# A minibinder for SsrA-binding protein

The target was SsrA-binding protein from the Patescibacteria group.

Target sequence: MNVIAENRKALFNFKIQEKFEAGLVLTGPEVKSVKKGSVNLQGSYVMPRGRELWITGCHIAPYGPAKGAQKNYDPKRDRKLLLTHKELSYLLGKSSAKGLTIVPMAVYTTHRLVKVQIAVAVGKNRQDKRVSIKQREVARDIRRSLKY

Starting binder sequence: MGKFRIKAYRDEDQDPDNEDDNYPVLQLKDEEKDNEWKPLGQDGGNPVSEEFLNDIRALAIEEFGATPEEADAIAREALRQIQ

The predicted pose of the binder on its target:
Amino acid sequence: MNVIAENRKALFNFKIQEKFEAGLVLTGPEVKSVKKGSVNLQGSYVMPRGRELWITGCHIAPYGPAKGAQKNYDPKRDRKLLLTHKELSYLLGKSSAKGLTIVPMAVYTTHRLVKVQIAVAVGKNRQDKRVSIKQREVARDIRRSLKY
Amino acid sequence: MGKFRIKAYRDEDQDPDNEDDNYPVLQLKDEEKDNEWKPLGQDGGNPVSEEFLNDIRALAIEEFGATPEEADAIAREALRQIQ
């Protein structure tokens, strides 16, 4: 397993409940861009589309050597997730539940095949974020008060 | 392939006339374990390349516990389905 990209801000913004491994439908140049690390998961999320799940807002840069072949390429185009039937049915139900969202957490390869980790998550409110910021500030102040 | 079944197909959202969109969607099933299609992911190399077949073989062995003979049969069937 080789981790290519992580959605590090998702842990700040969400409480993660469940994680799933999915496939992702990409073009050839997109796979090459992803394998070079030219992928950004920040601000992306998973949306239902009929009986399918799709990633919205994930940025994959055009692949440099193939730029001529990617005319009118949208780096943030929606991309289809590949899941087992059981997982798809379960996650479609979760995606319609109030207060829940599904977010991409990481993109990685296994034997050179691109895979994505997605997670069922609950958004943190302002109060939860303020507590997290305050805890970091308190820890920093304690370190400064201790003479090395 | 024994207990294993494979699907290799182009997703309907892929453009079959676009050479860069010639990658198959791959799914593998173990009929004796859970009998459920599991996606393998995608590879950005040439779908008829030895690397593509080796990637399928490796995943079948390591993730699904296939024997080398079963993995080879799975890879050949995937190639047949996309030809």

All structures and binding outcomes described here were predicted by computation, and none was measured in an assay.

## The binder's helix

The first candidate carried L59V, shortening a leucine in the binder's helix that lay against target His111 and Leu113. The modelled interface improved, and this candidate became the parent sequence, the base for further mutations. Val59 touched the same target residues, so the contacts alone did not explain the gain.

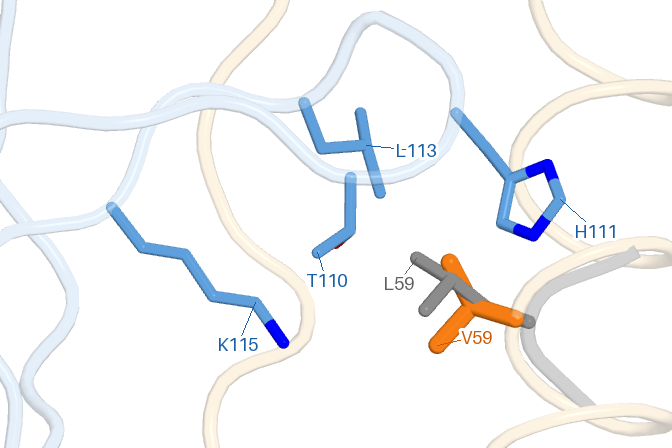
L59V with target Thr110, His111, Leu113 and Lys115, showing the old side chain in gray, the new one in orange and target residues in blue. Only one of the repeated predictions is pictured each time, with dashes for its possible hydrogen bonds; the description keeps to bonds found in a majority of the models.

In the same helix, E51L replaced a glutamate that rested against target Arg112 and formed a salt bridge with it. The modelled interface deteriorated sharply, and the mutation was dropped. No reliable binding pose emerged, probably because leucine could offer the arginine nonpolar contact but no opposite charge.

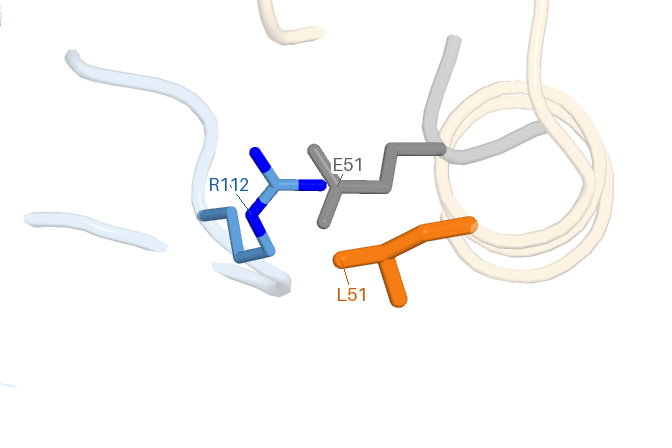
E51L beside target Arg112, with the variant superimposed on the earlier design's pose.

## The third strand and the loops

D43M exchanged a binder loop aspartate, salt-bridged to target Lys35, for methionine. The modelled interface deteriorated, so Asp43 stayed. The candidate could not be placed on the target with confidence, suggesting that the charge pair helped to hold the loop in this parent sequence.

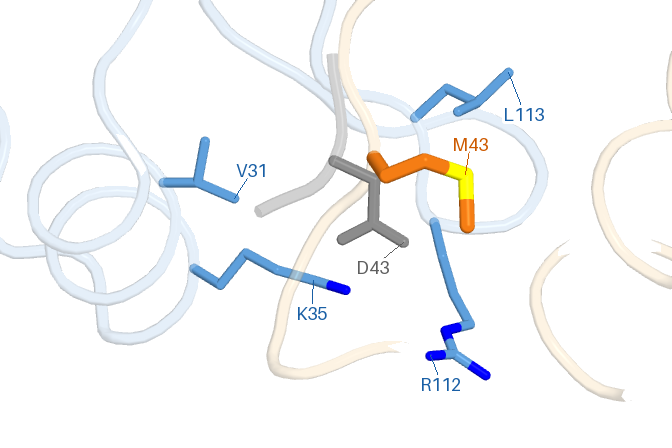
D43M among target Val31, Lys35, Arg112 and Leu113.

Q42H altered the neighboring position, on the binder's third strand. Gln42 had hydrogen-bonded to the backbone of target Leu26, while its own backbone paired with that of target Val114. A large deterioration of the modelled interface ruled the candidate out. Its pose was uncertain, but histidine's shorter, stiffer side chain may have been unable to reproduce the amide's hydrogen bond.

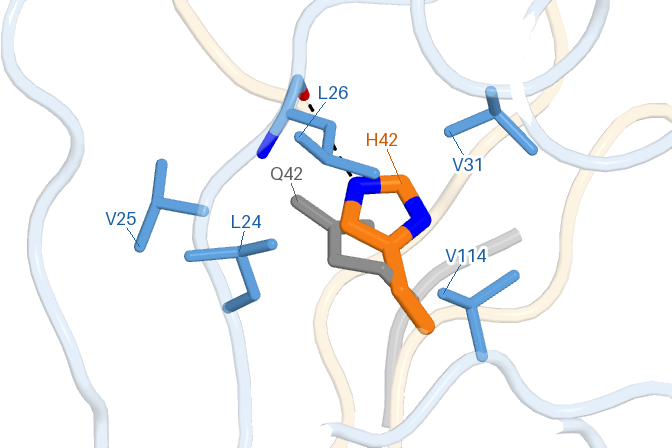
Q42H with target Leu24, Val25, Leu26, Val31 and Val114.

D11E lengthened a binder loop aspartate that formed a salt bridge with target Lys80. The modelled interface deteriorated, and the parent sequence was retained. Glu11 touched target Val25 but lacked the bridge. Although the charge was conserved, the extra methylene probably put it in a less useful place.

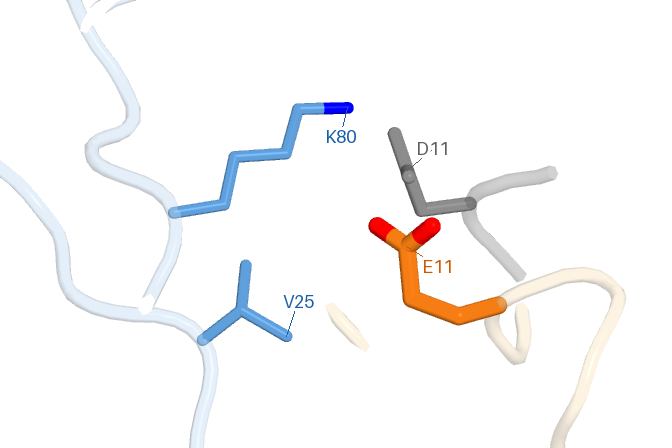
D11E near target Val25 and Lys80.

G44I added a side chain to a binder loop position where glycine had only grazed target Val31. The modelled interface improved greatly, and Ile44 entered the parent sequence. It nestled against target Val31, Lys35, Thr109, Arg112 and Val114, and its backbone hydrogen-bonded to Lys35 and to the backbone of Arg112. Filling this partly hydrophobic pocket and securing the loop apparently outweighed the loss of the salt bridge between binder Asp43 and target Lys35.

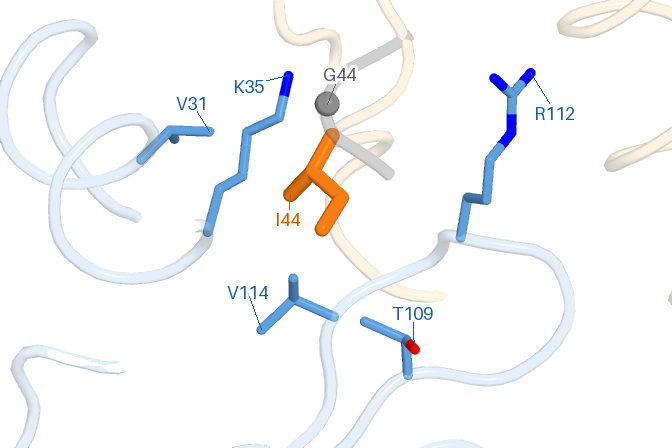
G44I among target Val31, Lys35, Thr109, Arg112 and Val114, with the old binder superimposed on the new pose.

V25I/D43R combined mutations in the binder's second strand and in the same loop. Binder Val25 had touched the target's own Val25, and binder Asp43 had rested on target Leu113. The modelled interface improved, and both mutations were carried forward. Each new residue kept its predecessor's contact, although Arg43 came close to the like charge of target Arg112.

Elsewhere, the backbone of binder Leu40 gained a hydrogen bond to target Lys115, binder Glu63 lost its salt bridge to that lysine, and binder Val59 left target Leu113. Neither mutation could be credited alone. Asp43 may have become replaceable because its own bridge was already gone.

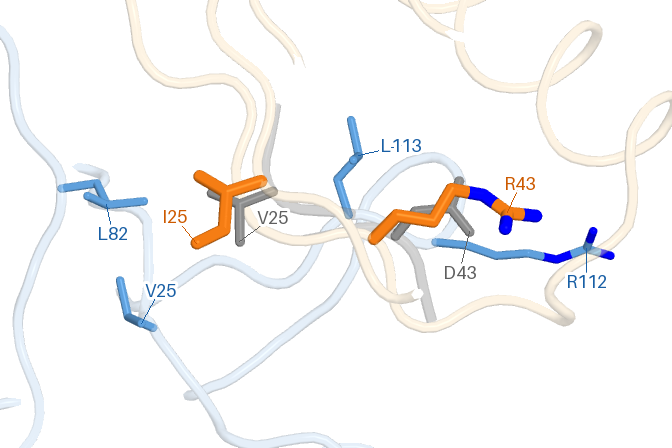
V25I/D43R with target Val25, Leu82, Arg112 and Leu113.

I44Q put a polar amide in place of the binder isoleucine, which in this parent sequence contacted target Val31, Lys35, Thr109 and Val114. The modelled interface deteriorated severely, and the candidate was discarded. Gln44 touched only target Val31 and Lys32, and the position's backbone hydrogen bonds disappeared. Glutamine was presumably a poor match for the pocket's valines, and new hydrogen bonds from binder Glu36 and Glu63 did not compensate.

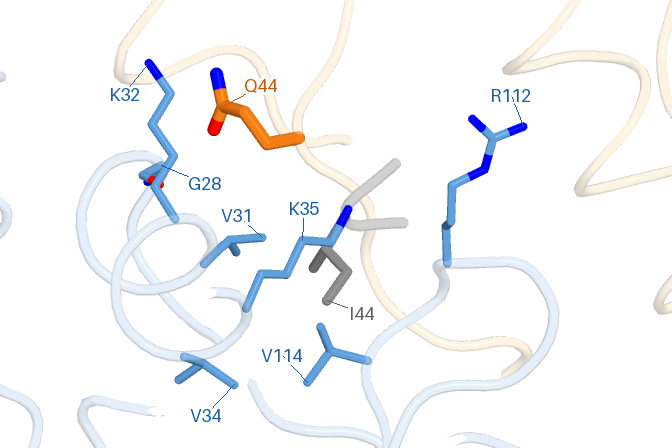
I44Q amid target Gly28, Val31, Lys32, Val34, Lys35, Arg112 and Val114.

I44E replaced the same pocket-filling isoleucine with a negatively charged residue. The deterioration in the modelled interface was again large, and Ile44 remained. Glu44 lay against target Lys32 and Lys35 and formed a salt bridge with the latter, but lost the valine contacts and backbone hydrogen bonds. Binder Asp55 also lost its bridge to target Arg112. A new charge pair appeared to be no substitute for nonpolar packing here.

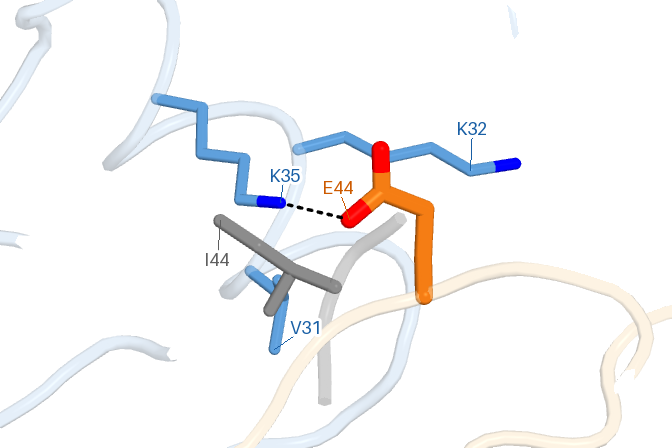
I44E with target Val31, Lys32 and Lys35, the old binder overlaid on the new pose.

Q42F substituted phenylalanine for the binder glutamine that touched target Leu26 and hydrogen-bonded to the backbones of Leu26 and Val114. The modelled interface deteriorated greatly, leaving the parent sequence in place. As with histidine, no dependable pose was predicted. Together, these candidates suggested that the site suited a slender, hydrogen-bonding amide better than a ring.

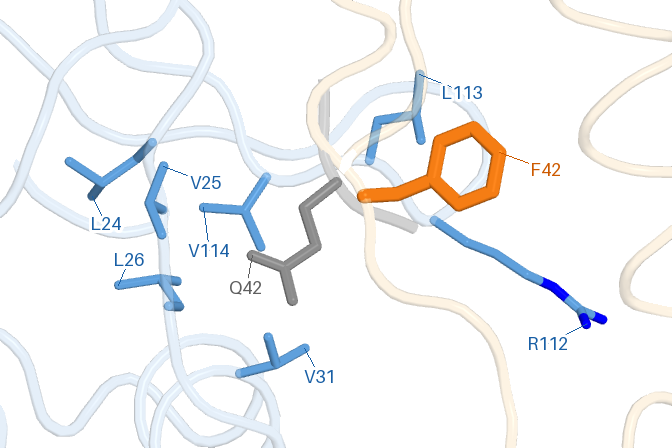
Q42F among target Leu24, Val25, Leu26, Val31, Arg112, Leu113 and Val114.

## The second strand, its preceding loop and the helix

L26I moved the branch point of a leucine on the binder's second strand that only brushed target Leu113. The modelled interface was essentially unchanged, and Leu26 was kept. Ile26 made fuller contact with Leu113 and binder Ile25 reached target Leu82, while binder Ile44 lost target Thr109. These small shifts may have offset one another.

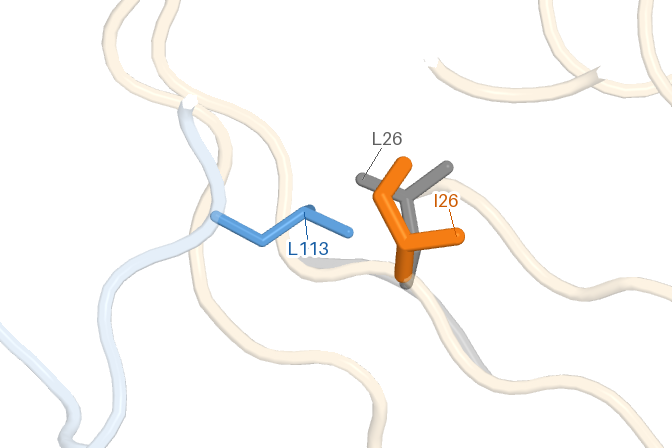
L26I beside target Leu113.

Y23D/E63Q replaced a binder loop tyrosine that covered target Gly28, Val31 and Lys32, along with a helix glutamate in marginal contact with target Thr110. The modelled interface deteriorated, and neither mutation was adopted. Asp23 scarcely reached Val31, and Gln63 remained at the fringe of Thr110. Binder Asp21 gained a hydrogen bond to the backbone of target Gly28, but binder Gln42 and Ile44 lost some contacts. Removal of the aromatic ring was a plausible cause, although the mutations were not tested separately.

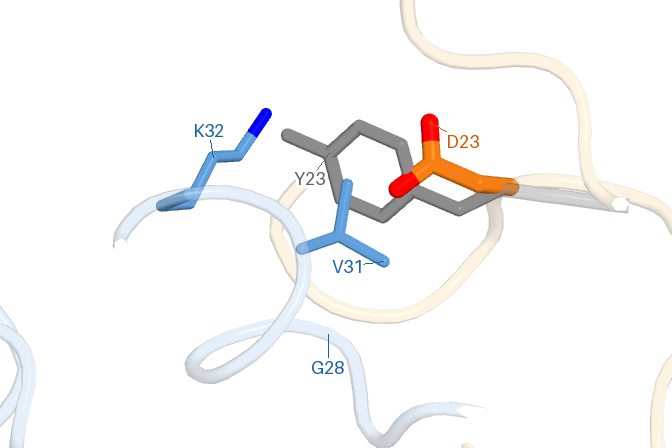
Y23D with target Gly28, Val31 and Lys32.

E51M placed methionine at the binder helix position whose glutamate was salt-bridged to target Arg112. The modelled interface deteriorated steeply, and Glu51 was retained. No trustworthy pose was obtained. Since flexible methionine fared much as branched leucine had, the missing negative charge was a likelier cause than shape.

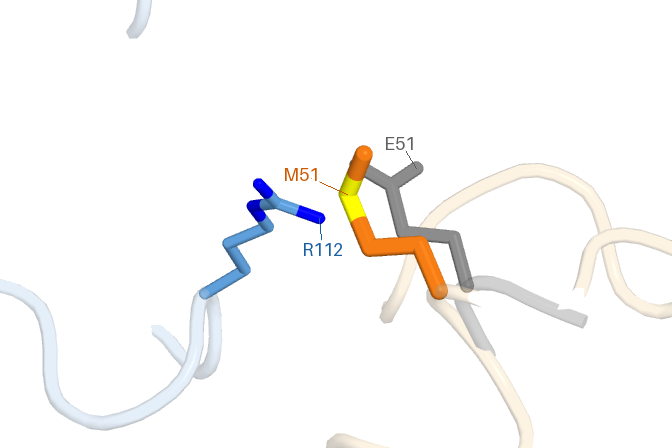
E51M beside target Arg112, with the variant overlaid on the earlier design's pose.

D13P introduced proline into a binder loop where aspartate had made only glancing contact with target Thr27. The modelled interface deteriorated substantially, and the candidate was set aside. Pro13 had no persistent target contact, while binder Asp20 newly touched target Pro29. The contacts did not account for so large an effect, but proline's restricted backbone may have distorted the loop.

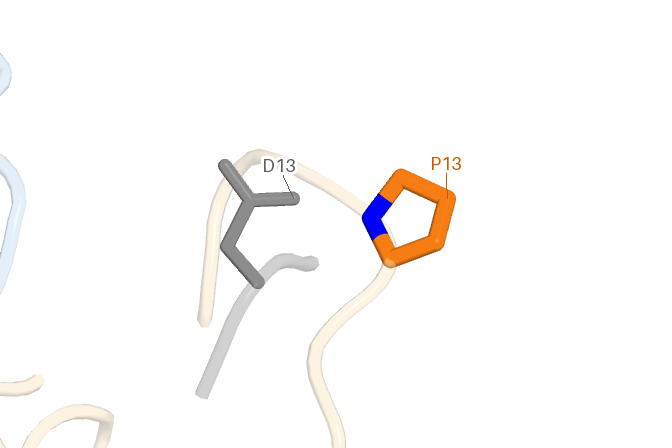
D13P, with the old binder superimposed on the new pose and no target residue near enough to draw.

Q27W put tryptophan on the binder's second strand, where glutamine had made no lasting contact with the target. The modelled interface improved, and the mutation joined the parent sequence. Trp27 lay against target Leu82 and Leu83, and binder Val59 regained target Leu113. The broad indole ring probably covered hydrophobic surface that glutamine had left unused.

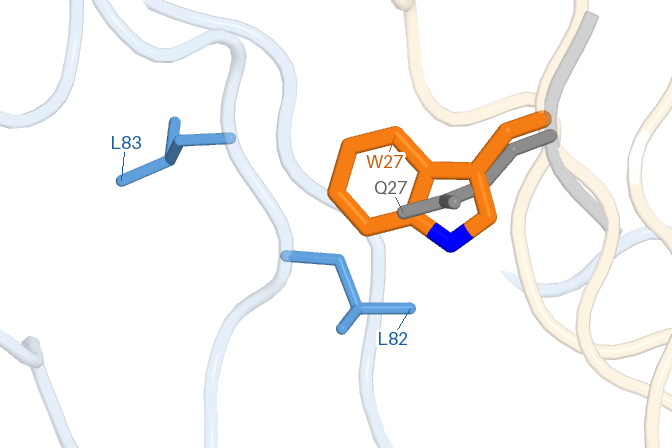
Q27W with target Leu82 and Leu83.

L26I was then applied to the parent sequence containing Trp27, in which binder Leu26 still only skimmed target Leu113. The modelled interface stayed about the same, and the mutation was not kept. Ile26 made similarly faint contact, consistent with a peripheral position that tolerated either isomer.

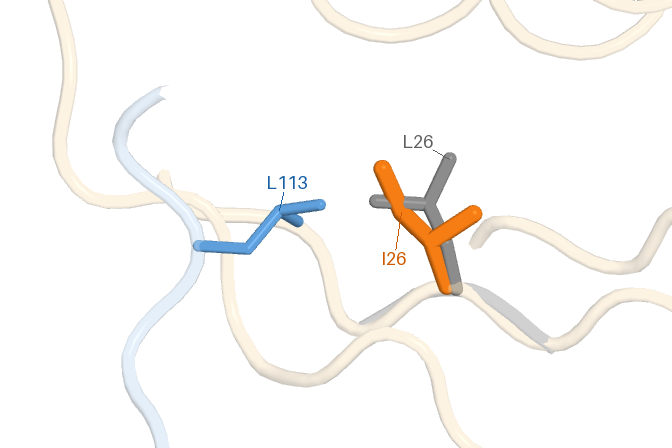
L26I next to target Leu113.

## The whole interface

The best design carried V25I/Q27W/D43R/G44I/L59V. Its modelled interface was greatly improved over that of the starting binder and was predicted with confidence.

Final binder sequence: MGKFRIKAYRDEDQDPDNEDDNYPILWLKDEEKDNEWKPLGQRIGNPVSEEFLNDIRAVAIEEFGATPEEADAIAREALRQIQ

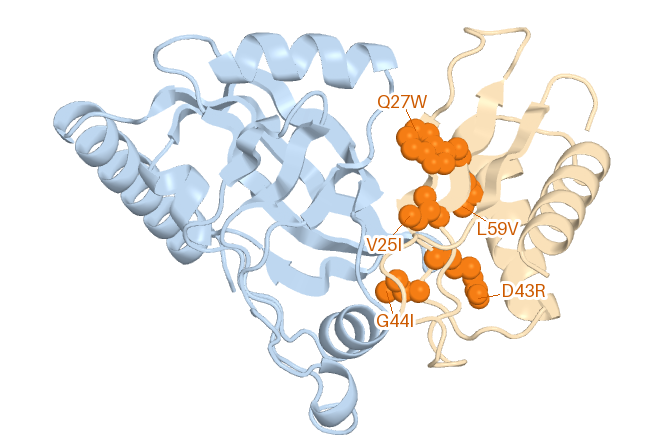
The final complex, with the target in pale blue, the binder in pale orange and side chains that differ from the start as orange spheres.

The predictions favored a binder with hydrophobic side chains at separate target patches: isoleucine at position 44, in the pocket by target Val31 and Val114, and tryptophan at 27, over target Leu82 and Leu83. They also favored specific polar anchors, with binder Gln42 bonding to the target backbone and binder Glu51, accompanied by Asp55, pairing with target Arg112.

Among the binder's supporting positions, valine was preferred to leucine at 59, and aspartate to glutamate at 11. The support for Tyr23, Ile25 and Arg43 came only from paired mutations, while position 26 accepted leucine or isoleucine.

The predictions argued against glycine or polar side chains at binder position 44, rings at 42, nonpolar replacements at 51 and proline at 13. Methionine at 43 was also disfavored while the aspartate there still paired with target Lys35.